# Minibinder swaps against a ThuA domain-containing protein

The target was a ThuA domain-containing protein from Alphaproteobacteria.

Target sequence: MSILLIQSHYQDPFGMSPPAFAEATAQGKLITVREMELTEAHFAAASGLITTTHLDQVGFLRYAPAVASLLDRGGRWIFNGHMLRPILPELGAYIPMPQPKRADFVQVRQFDHPVFTGIDQRMLETNRGVAGFYGRGHNPMPSGAVAINTLGPAAVPVDWIWARPAGGEILSHAGNEFWGCGDDPDIKKQLAGRVIAWLAGDLNR

Starting binder: MSLREEVIKLSEELGISPDVVDSYAGSLNTEDEEALKKALKKVIKYGQNPRHKKAFERLLRKYEEEEEEE

This is the structural model for those sequences.
């Protein structure tokens, strides 16, 4: 089975086509589908799912059963962005930080998830093309989720991993695609490779 | 309501992150309406979803008409 990448944007502003994604495509591991061309069959053929900040979440509601089925089979979903229309009952709507201060920008590693192992979380504090403090916040953690990276002294869980009781896993990043942000090309390359490996089941956690 | 606040509200109504507009602008300066107008024009030009493009076109048109009346 393959990884489904839903293409919701016109251009790749932040590393939507890193070498690891191109390699996975050439190997038949990654299938990229334009959002307007999605069908339930694309989800049925997939064991991994990538959605991006540009996702039309109103239009995505129709695929809630397909996403749930992918997860029920033990699939993995990387969600990037702000959950505006949560499609599973355990998920909640994005909560922005009100008037964040500079200290609220600081990321703290809370859990050593294999996607982020050895990555200096400070390299994840900046996002090219994203406005200052207003875009910072979190998608609420469902019961049993584990925070990976948190923001500021209030420990706002900008990244978390959830092993869904009914099956599957969701890695949530509350922002732009985390492998395409920042200035360090080696970090971006590592993260992109880990995204493919984790969604393919090659990094277990 | 400021243009920034209207962009955020409309984005949430459409079911897309306000960061979509930010990603075309490089930053969403809360008080720089010229930067916001440029970002909206890029979303309108390069966006994939016609429903979103029409909504942002209507917002930009409304704002530009109000400027002409002044």
């Amino acid at each position: 089975m393959s990884i489904l990448l839903i293409q919701s944007h016109y251009q790749d502003p932040f590393g939507m086509s890193p070498p690891a994604f191109a390699e996975a495509t050439a190997q038949g591991k990654l299938i990229t589908v334009r959002e307007m061309e999605l069908t339930e069959a694309h989800f049925a053929a997939a064991s991994g799912l990538i959605t991006t900040t540009h996702l039309d979440q109103v239009g995505f509601l129709r695929y809630a059963p397909a996403v749930a089925s992918l997860l029920d089979r033990g699939g993995r979903w990387i969600f990037n962005g702000h959950m505006l229309r949560p499609i599973l009952p355990e998920l909640g709507a994005y909560i922005p930080m009100p008037q964040p201060k500079r200290a609220d920008f600081v990321q703290v590693r809370q859990f050593d998830h294999p996607v982020f192992t050895g990555i200096d979380q400070r390299m994840l504090e900046t996002n090219r093309g994203v406005a200052g403090f207003y875009g910072r916040g979190h998608n609420p953690m469902p019961s049993g989720a584990v925070a990976i990276n948190t923001l500021g002294p209030a420990a706002v869980p900008v990244d978390w991993i959830w092993a869904r009781p009914a099956g599957g896993e969701i890695l949530s990043h509350a922002g732009n695609e985390f492998w395409g942000c920042g200035d360090d090309p080696d970090i971006k390359k590592q993260l992109a490779g880990r995204v493919i490996a984790w969604l393919a089941g090659d990094l277990n956690r | 309501m400021s243009l920034r606040e209207e962009v955020i509200k409309l984005s949430e109504e459409l079911g897309i992150s306000p960061d979509v507009v930010d990603s075309y602008a490089g930053s969403l300066n809360t008080e720089d309406e010229e930067a916001l107008k440029k970002a909206l024009k890029k979303v309108i030009k390069y966006g994939q979803n016609p429903r979103h493009k029409k909504a942002f076109e209507r917002l930009l048109r409304k704002y530009e008409e109000e400027e002409e009346e002044e």

All structures and effects on binding were computed, not measured, and reflect how a structure prediction model judged the interface.

## The first two helices and the loop at target D56

The first mutant carried the binder swaps E12→K/S23→A. The backbone of E12 had hydrogen-bonded to target R85, and S23 to target H54. The calculation strongly disfavored the pair and could not place the binder reliably. Losing the serine hydroxyl may have mattered, but the swaps were not separated.

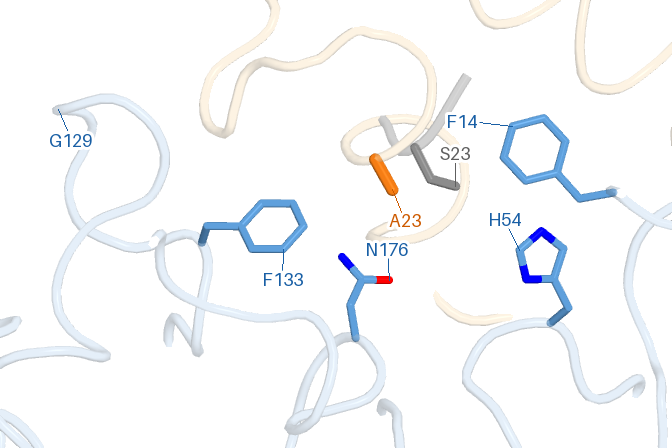
S23→A near target H54 and N176, with the old side chain gray, the new one orange and target residues blue. The close-ups each come from a single predicted structure, whose polar contacts are dashed; some don't hold up in repeat predictions, and the text doesn't count them.

S17→H/H52→N replaced a loop serine hydrogen-bonded to target H82 and a helix 4 histidine resting against target D56. Predicted affinity decreased sharply, and no dependable pose emerged. A ring at position 17 might have crowded target H82.

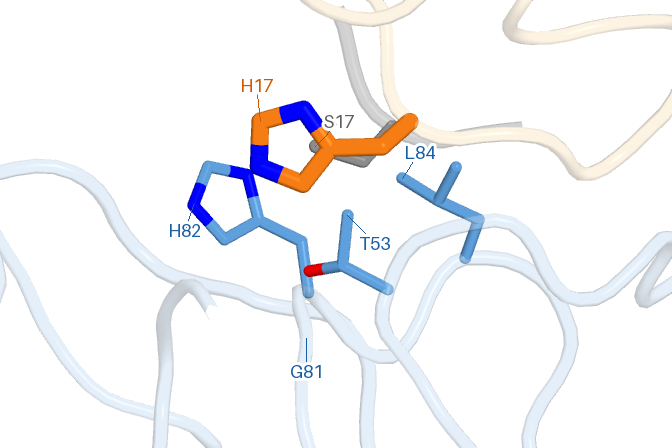
S17→H beside target T53, H82 and L84.

E12→K/N49→K changed the residue whose backbone held target R85, and a loop asparagine hydrogen-bonded to target D56. This mutant outperformed the start in silico and became the parent. K12 kept the backbone bond, while K49 formed salt bridges with target E35 and D56 and lay against target M36. A long, positive side chain plausibly suited that acidic patch, although K12 may also have contributed.

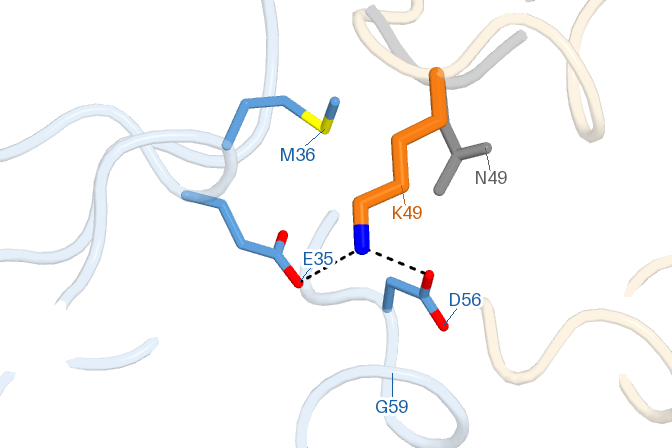
N49→K among target E35, M36 and D56.

In D22→Y/G26→D, the aspartate had touched target G132 and bonded to the backbone of target Y134; the glycine had no lasting contact. The modelled interface deteriorated severely, leaving the binder's placement uncertain. Tyrosine may have been too bulky, or the loop may have needed glycine's flexibility.

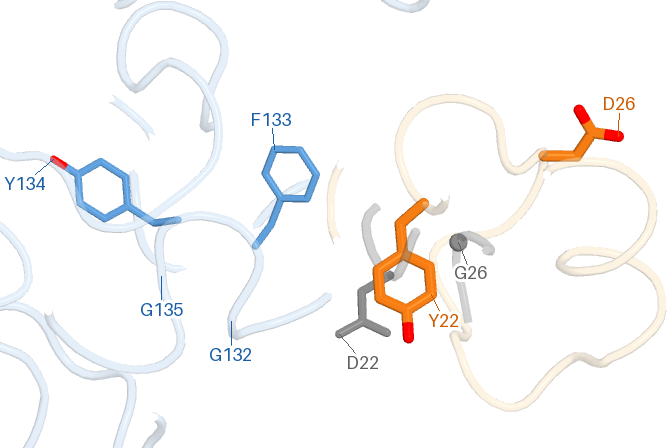
D22→Y/G26→D alongside target G132, F133 and Y134.

P18→A/S23→K altered helix 2, where P18 sat against target H82, L84 and Y134, and S23 met target F14 and R128 and bonded to target N176. The pair was predicted to be very damaging and gave no credible pose. Proline's shape and rigidity may have been missed, though neither swap could be blamed individually.

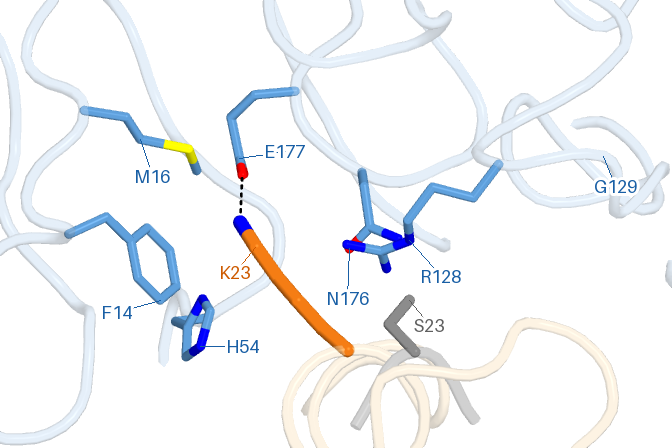
S23→K surrounded by target F14, H54, N176 and E177.

## Around target Y10, H82 and H54

Q48→L replaced a loop glutamine that lay along target S8, H9 and Y10 and bonded to the backbone of target H9. Predicted affinity increased, and the swap joined the parent. L48 only grazed target Y10, but binder R4, Y24 and E31 gained packing against target Y134, H54 and F133, respectively, while S23 lost some. The local contacts did not explain the gain; perhaps the binder settled differently once the glutamine was gone.

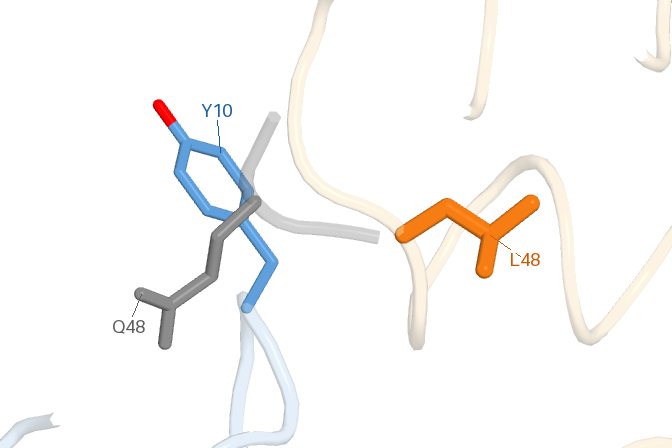
Q48→L near target Y10, with the old binder laid onto the new pose.

P18→M exchanged the proline, now resting on target H82 and Y134, for a flexible chain. It underperformed badly in silico. M18 scarcely reached target H82, the pose shifted, and binder R4 and I8 left target Y134, with R4 approaching the like charge of target R136. Together with the alanine mutant, this suggested that proline helped position the beginning of helix 2.

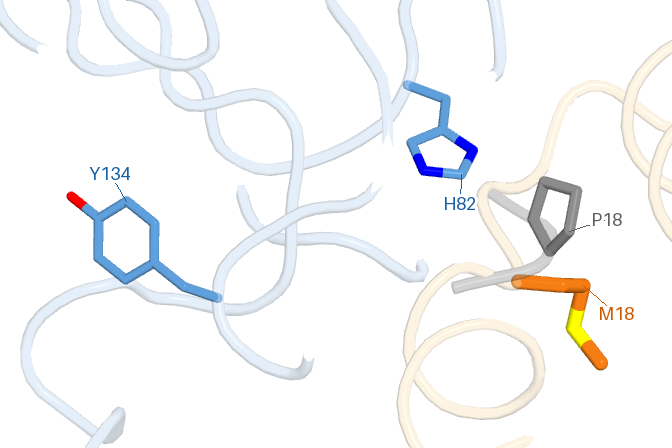
P18→M next to target H82 and Y134.

S23→K/H52→F changed the serine bonded to target N176 and the histidine against target D56. The calculation favored this mutant, which became the parent. K23 stretched along target H54 and N176 to form a salt bridge with target E177, and F52 stayed against target D56. Binder I16, D22 and L28 also gained packing. Lysine's reach and charge probably helped, though F52 was not tested separately. The earlier setback with K23 may therefore have come from its partner, P18→A, or from the different parent.

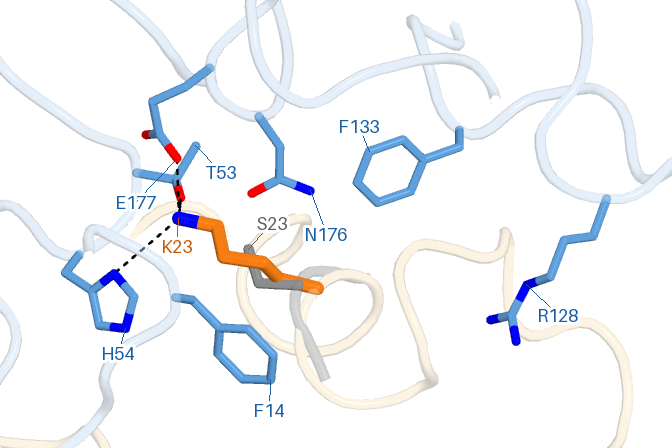
S23→K with target H54, N176 and E177.

E13→Q neutralized a helix 1 residue whose backbone bonded to target R85. The swap was predicted to be tolerated, with no clear gain, and was not kept. The bond persisted, presumably because it did not involve the side chain.

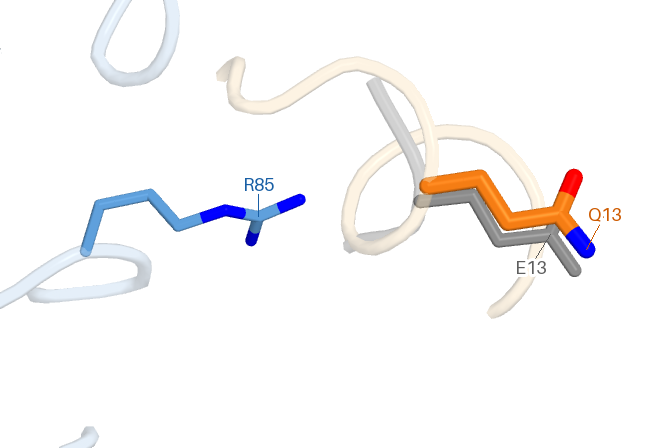
E13→Q beside target R85.

Y24→K/K49→N removed a tyrosine that contacted target F14 and hydrogen-bonded to target H54, along with the lysine bridging target E35 and D56. Predicted affinity fell steeply, and the model found no convincing arrangement. Earlier designs had docked with N49, which cast suspicion on the loss of the aromatic ring, without isolating it.

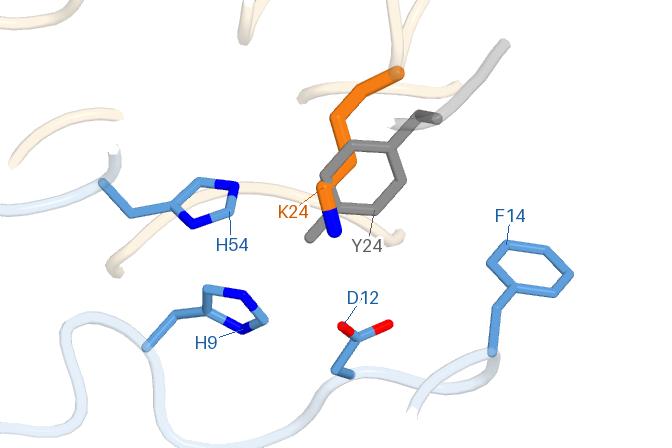
Y24→K near target D12, F14 and H54.

K12→E/R51→Y restored glutamate at the backbone contact with target R85 and replaced an arginine salt-bridged to target D56. The mutant was disfavored by the calculation. E12 kept its bond and added packing against target L84, whereas Y51 offered target D56 only a hydrogen bond. Weaker charge pairing was a plausible cause, though the reversion could have shared responsibility.

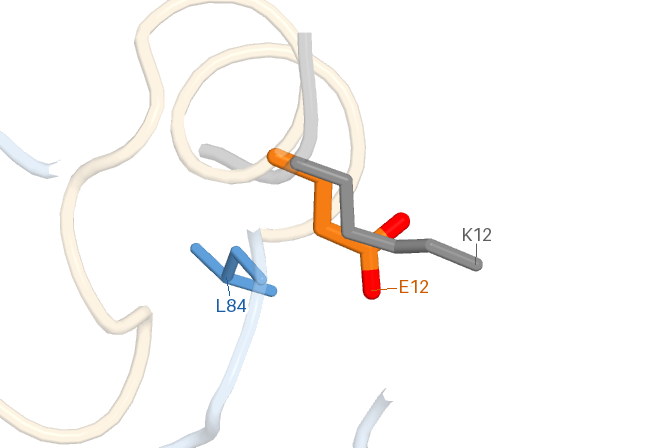
K12→E next to target L84.

G47→E added a side chain where the backbone of helix 3 bonded to that of target Y10. The modelled interface deteriorated greatly. E47 preserved that bond, touched target H9 and hydrogen-bonded to target H54, but binder Y24 lost its hold on that same H54. The glutamate seemed to displace a more valuable interaction.

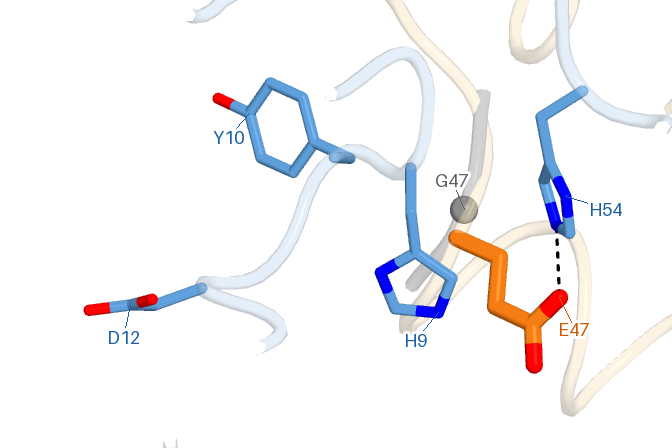
G47→E among target H9, Y10 and H54.

## The loop facing target R128 and F133

L28→M/R51→E changed a leucine leaning on target R128 and reversed the charge paired with target D56. The combination was predicted to be damaging. Neither new residue held a stable contact. Repulsion between E51 and target D56 was a likely factor, and both mutants lacking R51 had now lost ground, though each carried a second swap.

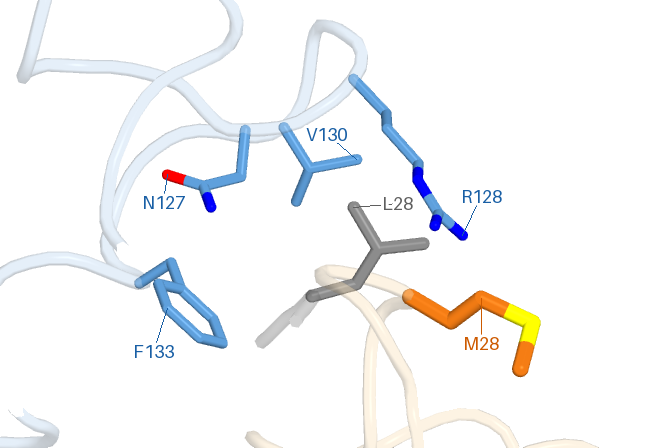
L28→M near target N127, R128 and F133.

E31→G removed a loop side chain with no persistent target contact. Predicted affinity was essentially unchanged, and the parent was retained. G31 made no lasting contact either, suggesting a peripheral position.

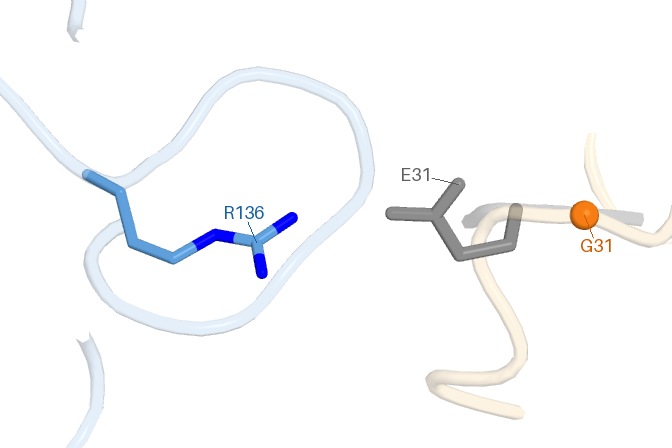
E31→G shown with target R136.

L28→F put an aromatic ring in place of the leucine against target R128. It performed about as well as the parent in silico and was not carried forward. F28 lay against target F133 and R136, and binder G26 and S27 reached target N127. The loop apparently traded one set of contacts for another of similar worth.

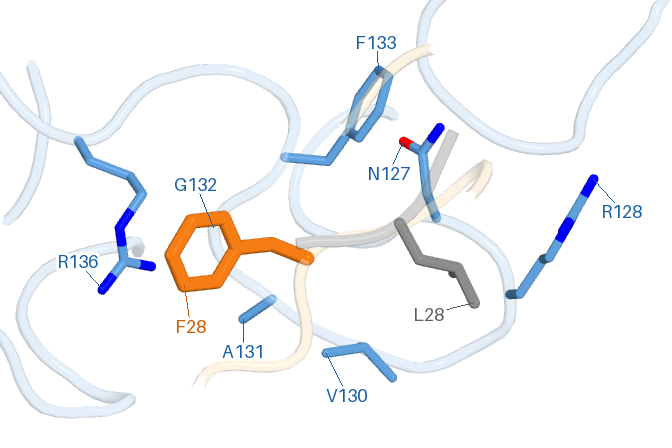
L28→F amid target N127, R128, F133 and R136.

## Backbone contacts with target Q11, R85 and Q57

In N29→D/Y46→K, the asparagine had only brushed target F133, while the tyrosine rested on target D12 and paired its backbone with that of target Q11. The calculation heavily disfavored the mutant. The binder shifted, D29 had no steady partner, K46 met target F14, and G47 lost its backbone bond to target Y10. Tyrosine may have kept this stretch aligned with the target.

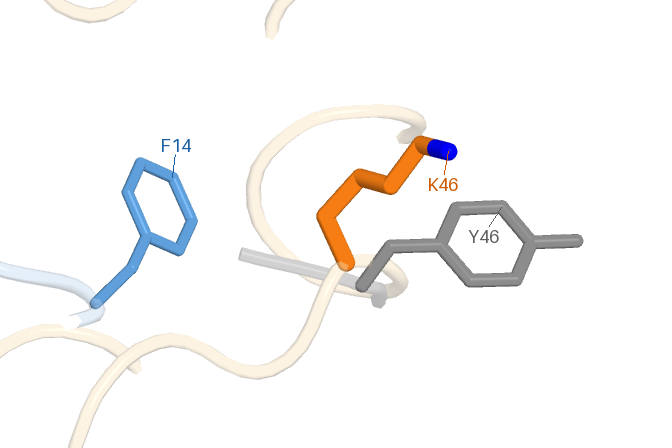
Y46→K near target F14, with the old binder laid onto the new pose.

S11→R/K12→R altered a serine lightly touching target L84 and the lysine whose backbone bonded to target R85. Predicted affinity dropped far below the parent's, with no trustworthy pose. Adjacent arginines might have brought too much bulk and positive charge near target R85.

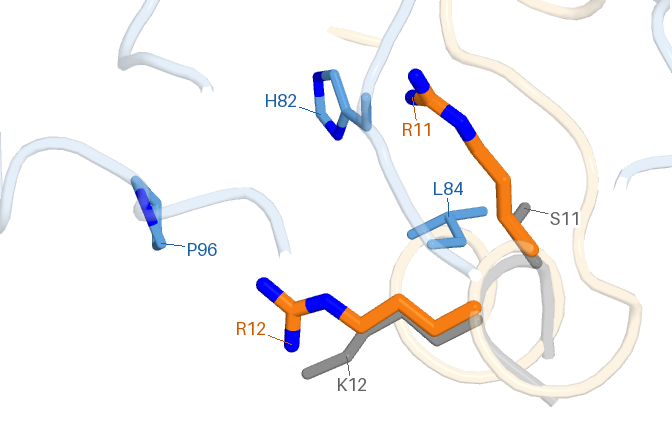
S11→R/K12→R near target H82, L84 and P96, with the mutant laid onto the parent's pose.

G15→D/G47→T replaced glycines that made backbone-to-backbone bonds with target Q57 and Y10, respectively. The pair was predicted to be highly damaging, and the binding mode was unresolved. As with G47→E, there may have been little room for a side chain where the backbones met.

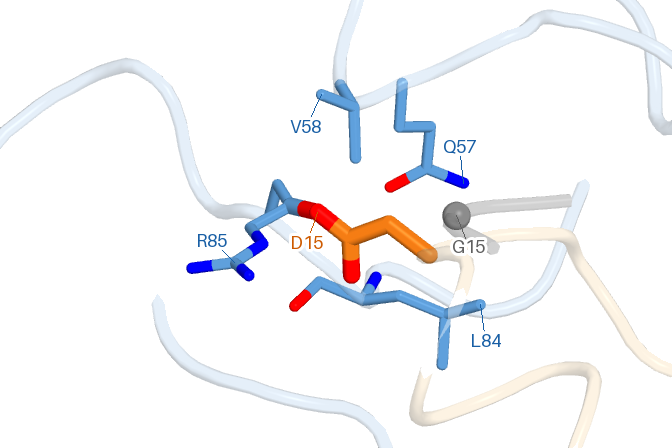
G15→D beside target Q57, V58 and R85.

## The whole interface

The best design carried E12→K/S23→K/Q48→L/N49→K/H52→F. It far outperformed the start in silico, and its interface was predicted with confidence.

Final binder: MSLREEVIKLSKELGISPDVVDKYAGSLNTEDEEALKKALKKVIKYGLKPRFKKAFERLLRKYEEEEEEE

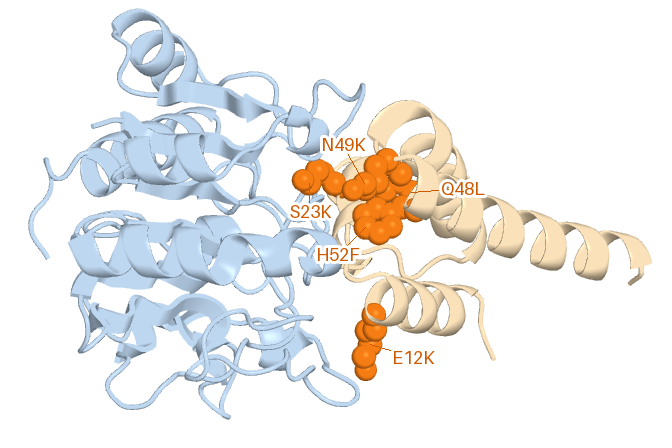
The final complex, with the target pale blue, the binder pale orange and side chains that differ from the start as orange spheres.

The predictions favored long, positive side chains facing the target's acidic residues: binder K49 at target E35 and D56, binder R51 at target D56, and binder K23 at target E177. They also favored keeping the aromatic Y24 against target F14 and H54, and the compact S17 and P18 against target H82. Leucine was preferred over glutamine at binder position 48, despite touching little. Backbone bonds from binder positions 12, 13, 15, 46 and 47 completed the interface, best with glycine at 15 and 47 and tyrosine at 46. Many of these preferences were inferred from paired swaps.

Binder positions 13, 28 and 31 each tolerated a single swap. The calculations argued against replacing P18, enlarging the interface glycines, crowding helix 1 with arginines, or removing positive charge opposite target D56.